Reading a minibinder's interface with a nuclear transport factor 2 family protein

The starting design is a 92-residue helical minibinder that lays its first helix across a bacterial nuclear transport factor 2 family protein, with its third helix touching alongside. The structures are computer models, and every statement about binding is a prediction drawn from them, not a measurement.

Target sequence: MLRSEELDLAVDVYFRGIYNCDVTLLDQVFHPASSLFDVDEGVVTVDPYPAWRHIVENRASPASIGQAREEEVLSIDWLSDAAAVVHVRLRVIDSIFVDQLSFVDGPHGWQIVAKVWHLESTL

Starting binder: MRRIIREIKDKIVVVNHFIEELKKVGASSVIEEAEELVEELEELLERFEELREMVKEGGDEEEIKELFAEAQEKFKELQPIYKEIIEIAENQ

Co-folded model of the target and the binder:
């Protein structure tokens, strides 16, 4: 399997994990030492993955209300054959998010080591 | 604070969705519990929106921290109730 196909599969695991609020799926694609970052009204917020995992575990799930999946890959910037930044857009309930997902290909496959995200709009 | 406000709004959307589904099958006791949960979430939403405004206006930091901790604790208490209601509704 090509490395780009393996990365596409990892991104799909991320999308399915978010859509279903499925932390078992997210555990497959997030590096345990990863962190998530946003700027909320001028303040940088940081969630180590375990803290964010707990939030997602208790989150209202788009799947629970049968919401149509709305997600797309906007770009992939390769740093090397084992490191890439994936830019995505996705809907969660009534919010549209854009994420930069920093991926590395290590002993457990492609994993996100950092997510920088932004609330693009609300519906 | 915008994240927690959004999380509460999303839960209200989901619970209201299930209230509509439960009405179709006549599950009256679960409907009452779900409606009570929406009321509690709406009250909590108002508390966080007021806190957000207090922060913007430069309110007393110690008062804000105390009120935020109280609101967060209430939100934490509602999360297993939310999960229970969604699980029950999904099995109807």
């Amino acid at each position: 399997m090509l490395r780009s196909e393996e990365l596409d599969l990892a991104v799909d695991v991320y999308f399915r994990g978010i859509y279903n609020c499925d932390v078992t799926l997210l555990d497959q694609v997030f590096h345990p030492a990863s962190s998530l970052f946003d700027v909320d009204e001028g303040v940088v917020t940081v969630d180590p993955y375990p803290a964010w995992r707990h939030i997602v575990e208790n989150r209202a799930s788009p799947a629970s209300i049968g919401q149509a999946r709305e997600e797309e890959v906007l770009s992939i910037d390769w740093l090397s054959d084992a490191a890439a930044v994936v830019h995505v857009r996705l809907r969660v309930i009534d919010s549209i998010f854009v994420d930069q997902l920093s991926f590395v290909d290590g002993p457990h496959g492609w994993q996100i080591v950092a997510k920088v995200w932004h609330l693009e709009s609300t519906l | 604070m915008r994240r927690i406000i959004r999380e509460i709004k999303d839960k209200i959307v989901v619970v209201n969705h299930f209230i509509e589904e439960l009405k179709k099958v006549g599950a009256s006791s679960v409907i009452e519990e779900a409606e009570e949960l929406v009321e509690e979430l709406e009250e909590l939403l108002e508390r966080f929106e007021e806190l957000r405004e207090m922060v913007k206006e430069g309110g007393d930091e110690e008062e804000i921290k105390e009120l935020f901790a109280e609101a967060q604790e209430k939100f934490k208490e509602l999360q297993p109730i939310y999960k229970e209601i969604i699980e029950i509704a999904e099995n109807q």

At the binder's N-terminal end, R2 and R3 form salt bridges with the target's D40 and D47, and R6 rests on target F97 and L119. Further along helix 1, E7 pairs with target R59, while D10, V13, V14 and H17 cover a nonpolar patch made of the target's A60, I65 and I93. Helix 3 brings Q79 and K83 to target N58. Each trial mutates the best design so far, called the parent, and is compared with it.

The first trial, M1Q/D10N, is expected to reduce affinity. At the binder's tip, Q1 loses the backbone hydrogen bond that M1 makes to target D40, and neighboring R2 loses its own. N10 still lies against target I93, now without a charge. The loosened tip may be responsible, but the two mutations cannot be separated.

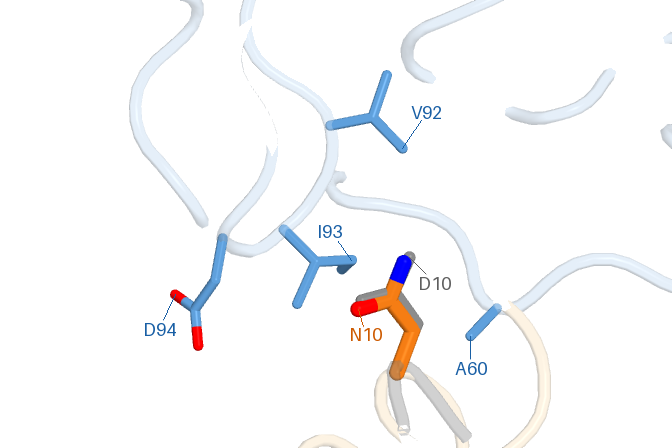
D10N near target I93 and D94, with the old side chain in gray, the new one in orange and target residues in blue. In every panel, a dashed line is a polar contact in that particular model; a bond that most other predictions lack is treated as absent in the text.

With K83E in helix 3, predicted affinity is much lower. Lysine donates a hydrogen bond to target N58, whereas glutamate hardly reaches it. The binder's E7 also loses its salt bridge to target R59, so the cost may arise partly away from the mutation.

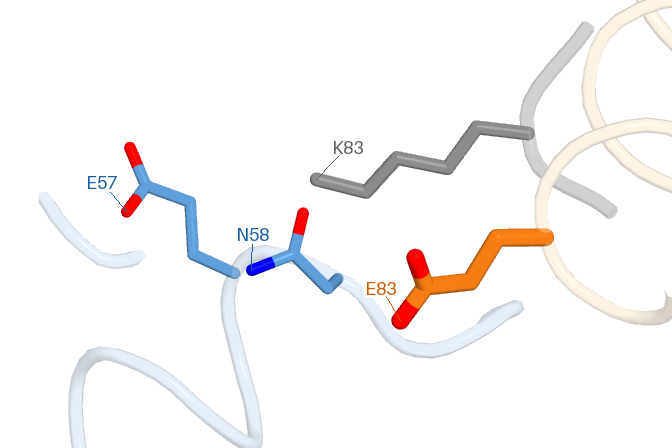
K83E beside target E57 and N58.

Q79H, a turn earlier on the same helix, is predicted to diminish binding. Histidine sits against target N58 just as glutamine does, though binder E7 no longer presses against target R59. A rigid ring may suit this spot less than a flexible amide, but the contacts offer little explanation.

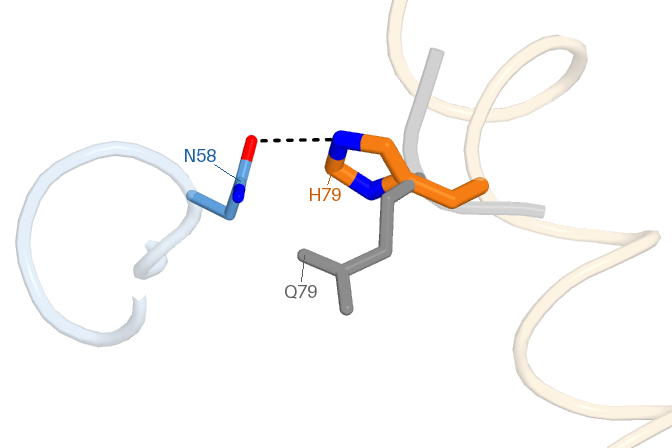
Q79H next to target N58.

I8V/V13K, in helix 1, is expected to enhance affinity. Position 8 has no lasting contact with the target before or after. K13 keeps valine's contact with target I93 and adds a salt bridge to target D94, despite the like charge of target R91 nearby. Lysine suits such a boundary, since its hydrocarbon stem can cover a nonpolar residue while its tip reaches an acid. That is the likelier source of the gain, although I8V is not tested separately. Both mutations pass into the new parent.

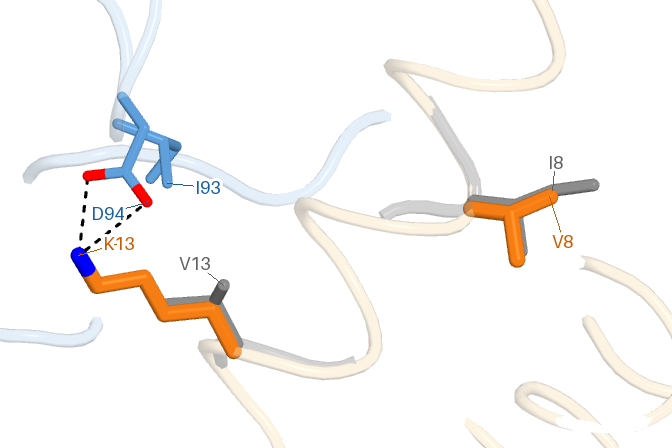
V13K and I8V, with target I93 and D94.

F18R leaves predicted affinity about the same. Phenylalanine at this point in helix 1 leans on target S64, and arginine keeps that contact while adding a hydrogen bond to the serine's backbone. A new bond may only repay the cost of taking its partners away from water. The parent keeps F18.

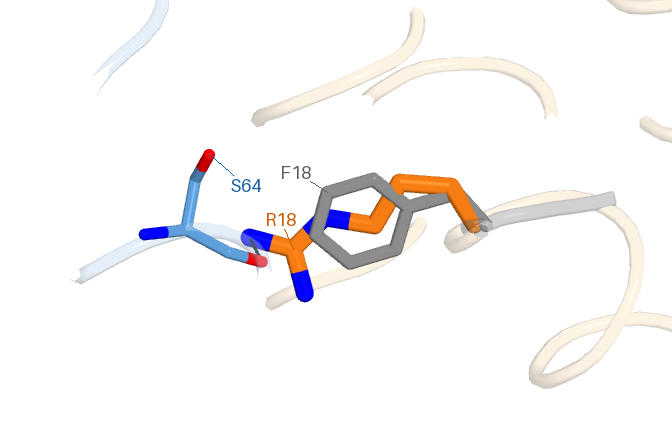
F18R beside target S64.

R6H/V14I is predicted to diminish binding sharply. H6 stays on target F97 and adds contact with target L119 and a hydrogen bond to target S95. I14 retains the target's A60 and I65 and also reaches its I93. These added contacts do not explain the drop. Losing arginine's charge or crowding the nonpolar patch could each contribute.

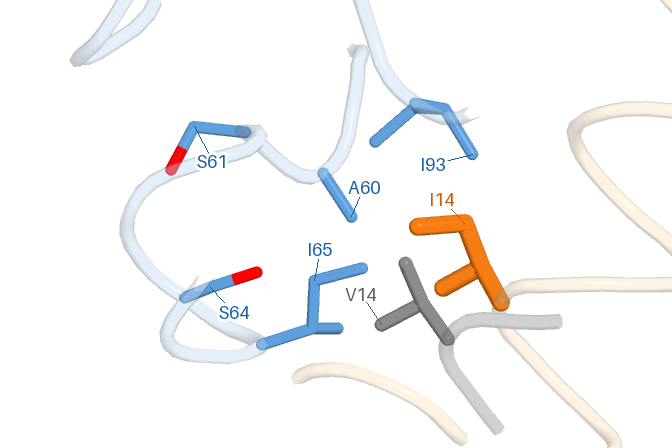
V14I among target A60, I65 and I93.

Predicted affinity is lower with K13Y. Tyrosine spreads over the target's I65, I93 and D94 and removes the like-charge encounter with its R91, but gives up the salt bridge to D94. This suggests that the charge pair is worth more here than broader nonpolar coverage.

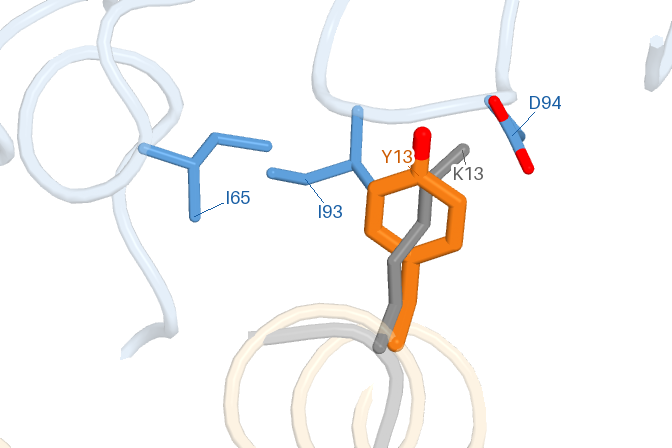
K13Y against target I65, I93 and D94.

R52H, in helix 2, is expected to make little difference to affinity. The salt bridge to target E41 becomes a hydrogen bond, and binder R2 loses its backbone bond to target D40. A polar partner seems to be enough for E41, but with nothing gained, R52 stays.

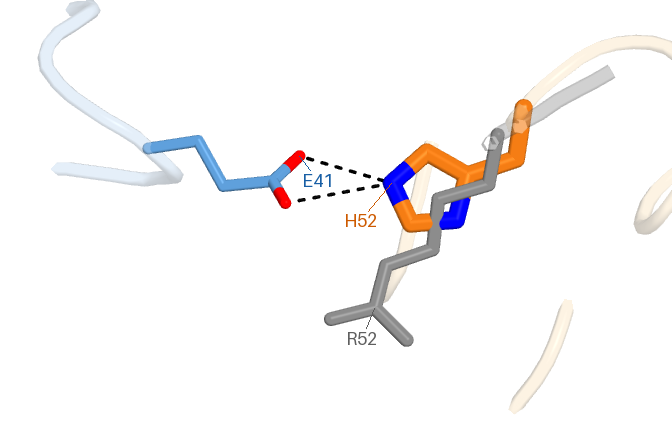
R52H facing target E41.

K83E comes up again, now on the parent carrying I8V/V13K, and predicted affinity is essentially unchanged. Glutamate again gives up the hydrogen bond to target N58, but this time the bridge from binder E7 to target R59 survives. That may account for the contrast, and it shows how a mutation's effect can depend on its background. The parent retains lysine.

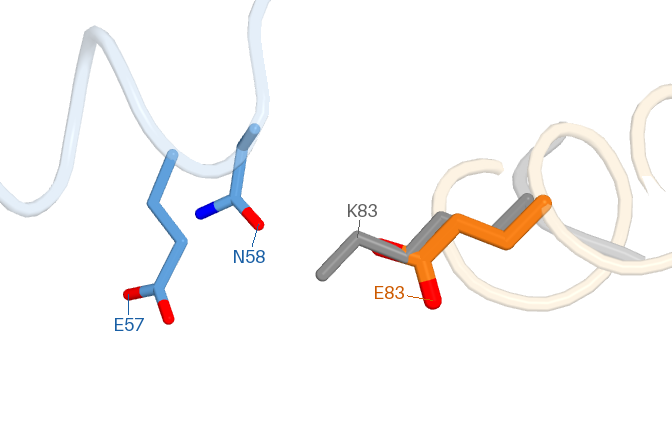
K83E with target E57 and N58.

F18Y has no appreciable effect on predicted binding and is not kept. Like arginine, tyrosine holds the contact with target S64 and donates a hydrogen bond to its backbone. Meanwhile binder R2 and K13 lose packing against target D40 and I93, respectively, which may offset any benefit.

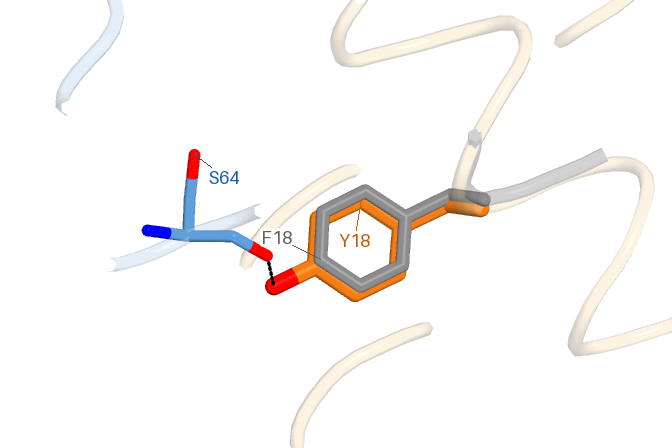
F18Y next to target S64.

R3F, near the start of helix 1, is expected to reduce affinity. It trades a salt bridge with target D47 for contact with the target's aromatic F97 and W117, while binder R6 slips off F97. The new ring apparently cannot make up for the lost charge pair and the shifted neighbor.

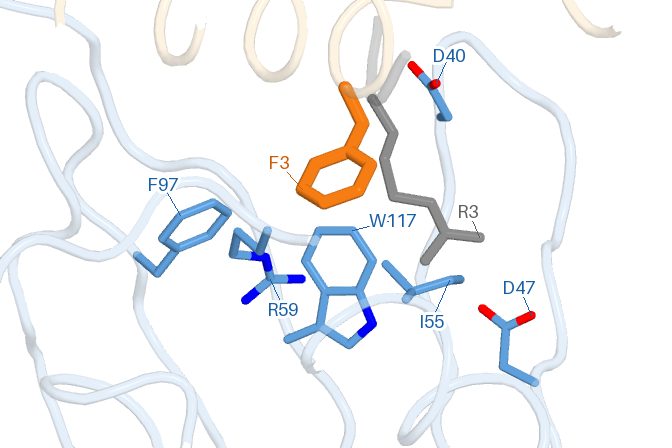
R3F among target residues including D47, F97 and W117.

For K13V/V14I, predicted affinity is far lower. Restoring valine at position 13 preserves contact with target I93 but removes the bridge to target D94, while I14 again extends to I93. The lost bridge is a plausible cause. V14I has now appeared in two large drops, which makes it suspect too, though neither isolates it.

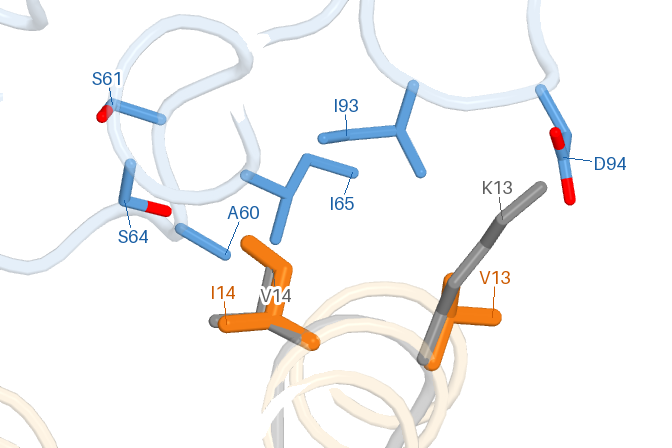
V14I and K13V near target A60, I65, I93 and D94.

V14A/H17Y comes out about level with the parent in predicted affinity. The binder, however, sits differently. V14 and H17 lie on the patch around target I65, whereas A14 meets target A51 and I55, and Y17 meets target H54. The tie therefore compares two arrangements and says little about how these side chains would suit the original one. The parent stands.

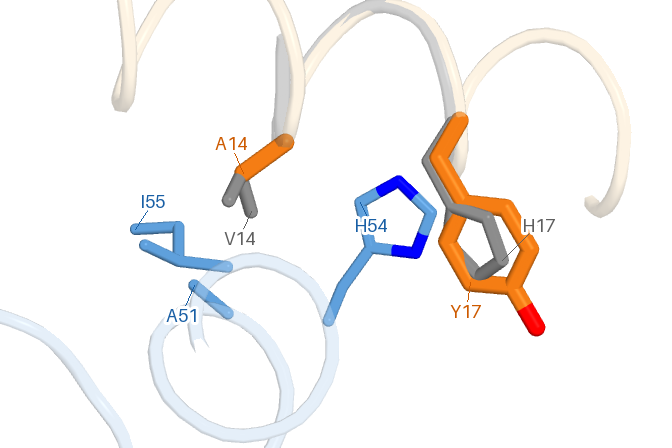
V14A and H17Y near target A51, H54 and I55, with the old binder overlaid on the new pose.

F18K is predicted to boost binding, and it joins the parent. Lysine keeps phenylalanine's contact with target S64 and hydrogen bonds to its backbone. In helix 3, K83 gains a hydrogen bond to the backbone of target E57, and E90 gains one to S64. Arginine and tyrosine also bond to the S64 backbone without benefit, so that bond alone is not the explanation. The slimmer lysine may let the surrounding residues settle better.

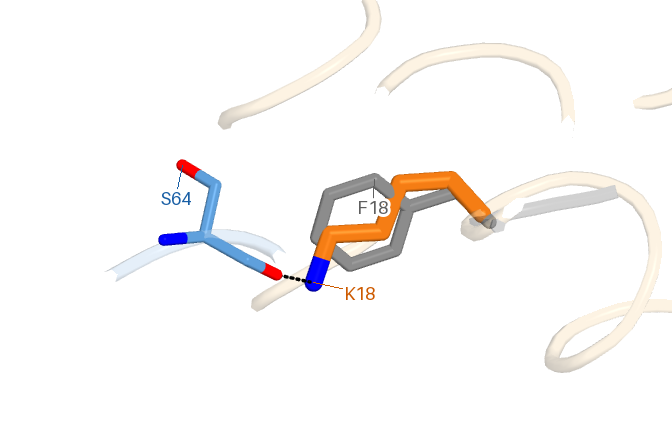
F18K beside target S64.

With R2L, expected affinity hardly moves, and the mutation is dropped. Leucine stops packing against target D40 but keeps the backbone hydrogen bond to it and still touches target E41. A main-chain bond needs no particular side chain, which may explain the tolerance.

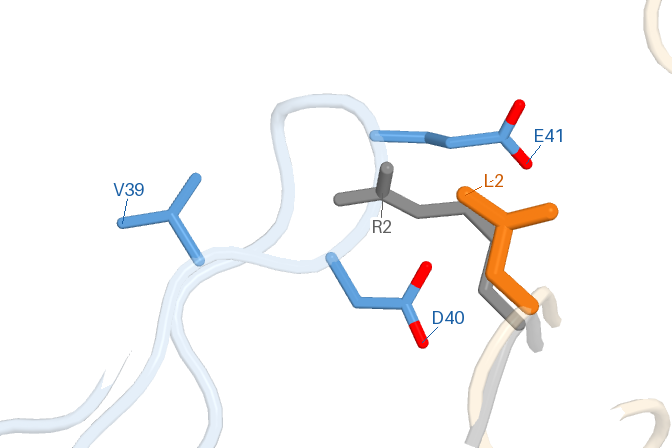
R2L alongside target V39, D40 and E41.

R6H/Q79K is expected to reduce affinity greatly. H6 leaves target F97 for the target's L119 and T122, and K79 only grazes target N58, where glutamine rests against it. Binder R2 also loses its packing with target D40 and E41. Both trials containing R6H fare badly in the models, but each includes another mutation that could share the blame.

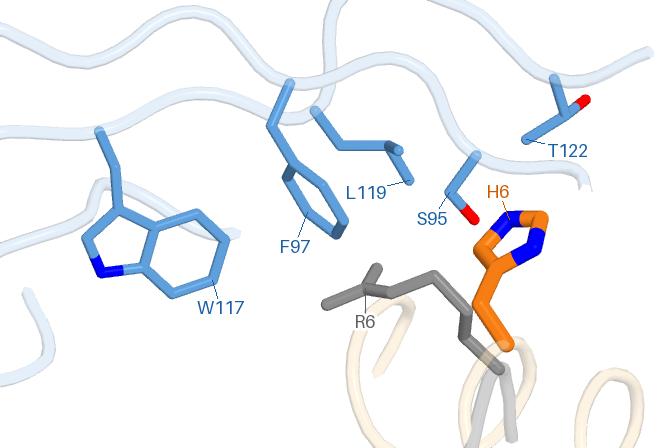
R6H near target F97, L119 and T122.

Predicted affinity is also much lower for K11Q/K83Q. In the parent, K11 hydrogen bonds to the backbone of target N58, and K83 bonds to both N58 and the backbone of target E57. Q11 nearly loses touch, and Q83 holds only the N58 backbone. Binder Q79 and E90 lose their target contacts as well. The shorter, neutral glutamines seem unable, together, to sustain this polar network.

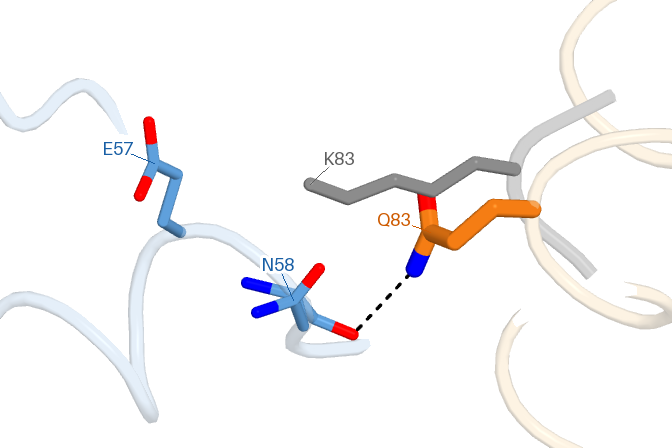
K83Q beside target E57 and N58.

K11H leaves predicted binding about where it is. Histidine preserves the hydrogen bond to the backbone of target N58 and adds contact with target R59 and A60. Donating that bond may matter more at position 11 than carrying a full positive charge. K11 remains in the parent.

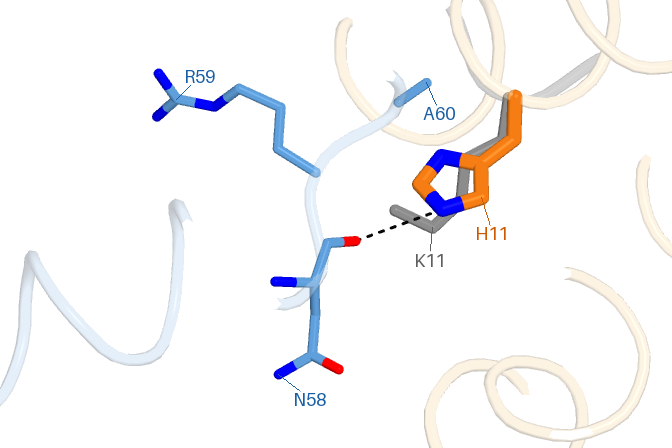
K11H with target N58, R59 and A60.

I86M, in helix 3, produces no clear change in predicted affinity and is not adopted. Either side chain only brushes target S64. The hydrogen bonds from binder K83 to target E57 and from binder E90 to S64 disappear without evident cost, so they are doubtful explanations for the earlier gain from F18K.

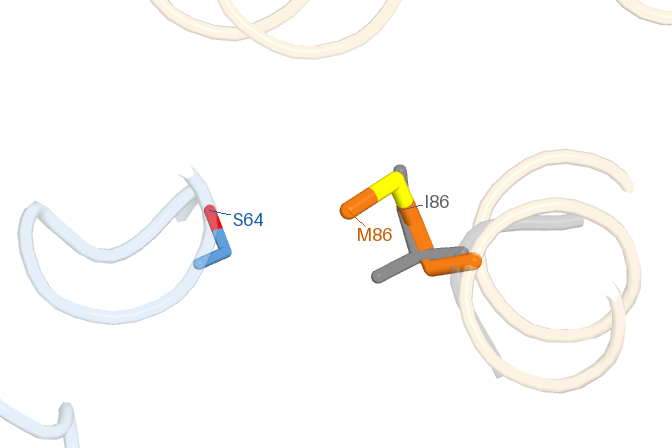
I86M near target S64.

The best design overall carries I8V/V13K/F18K. Its predicted affinity is higher than that of the starting design, and its interface is modeled with confidence.

Final binder: MRRIIREVKDKIKVVNHKIEELKKVGASSVIEEAEELVEELEELLERFEELREMVKEGGDEEEIKELFAEAQEKFKELQPIYKEIIEIAENQ

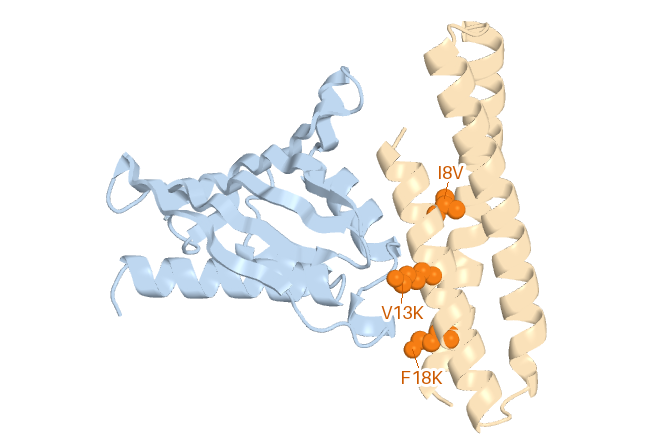
The final complex, with the target in pale blue, the binder in pale orange and side chains that differ from the start as orange spheres.

For this target, the predictions favor a first helix with a compact nonpolar center and charged or polar side chains around it. Binder V14 and H17 cover the target's A60 and I65 patch, with Y82 assisting from helix 3. Position 13 does best with lysine, which spans target I93 and pairs with D94. At position 18, lysine beside target S64 outperforms arginine and the aromatics tried, for reasons the contacts leave open. The models also favor keeping binder R3 paired with target D47, E7 paired with target R59, and R6 over target F97. Around target N58, they favor a hydrogen bond donor that can reach from position 11, glutamine at 79 and, less consistently, lysine at 83.

Binder positions 2, 52 and 86 tolerate the substitutions tried. The predictions argue against swapping the salt bridges at positions 3 and 13 for aromatic contact, or replacing the lysines at 11 and 83 together with glutamine. They also suggest caution with M1Q/D10N, R6H and V14I, although those mutations appear only in pairs. On this surface, added contacts alone do not reliably raise predicted affinity, and well-placed charges appear to count for more.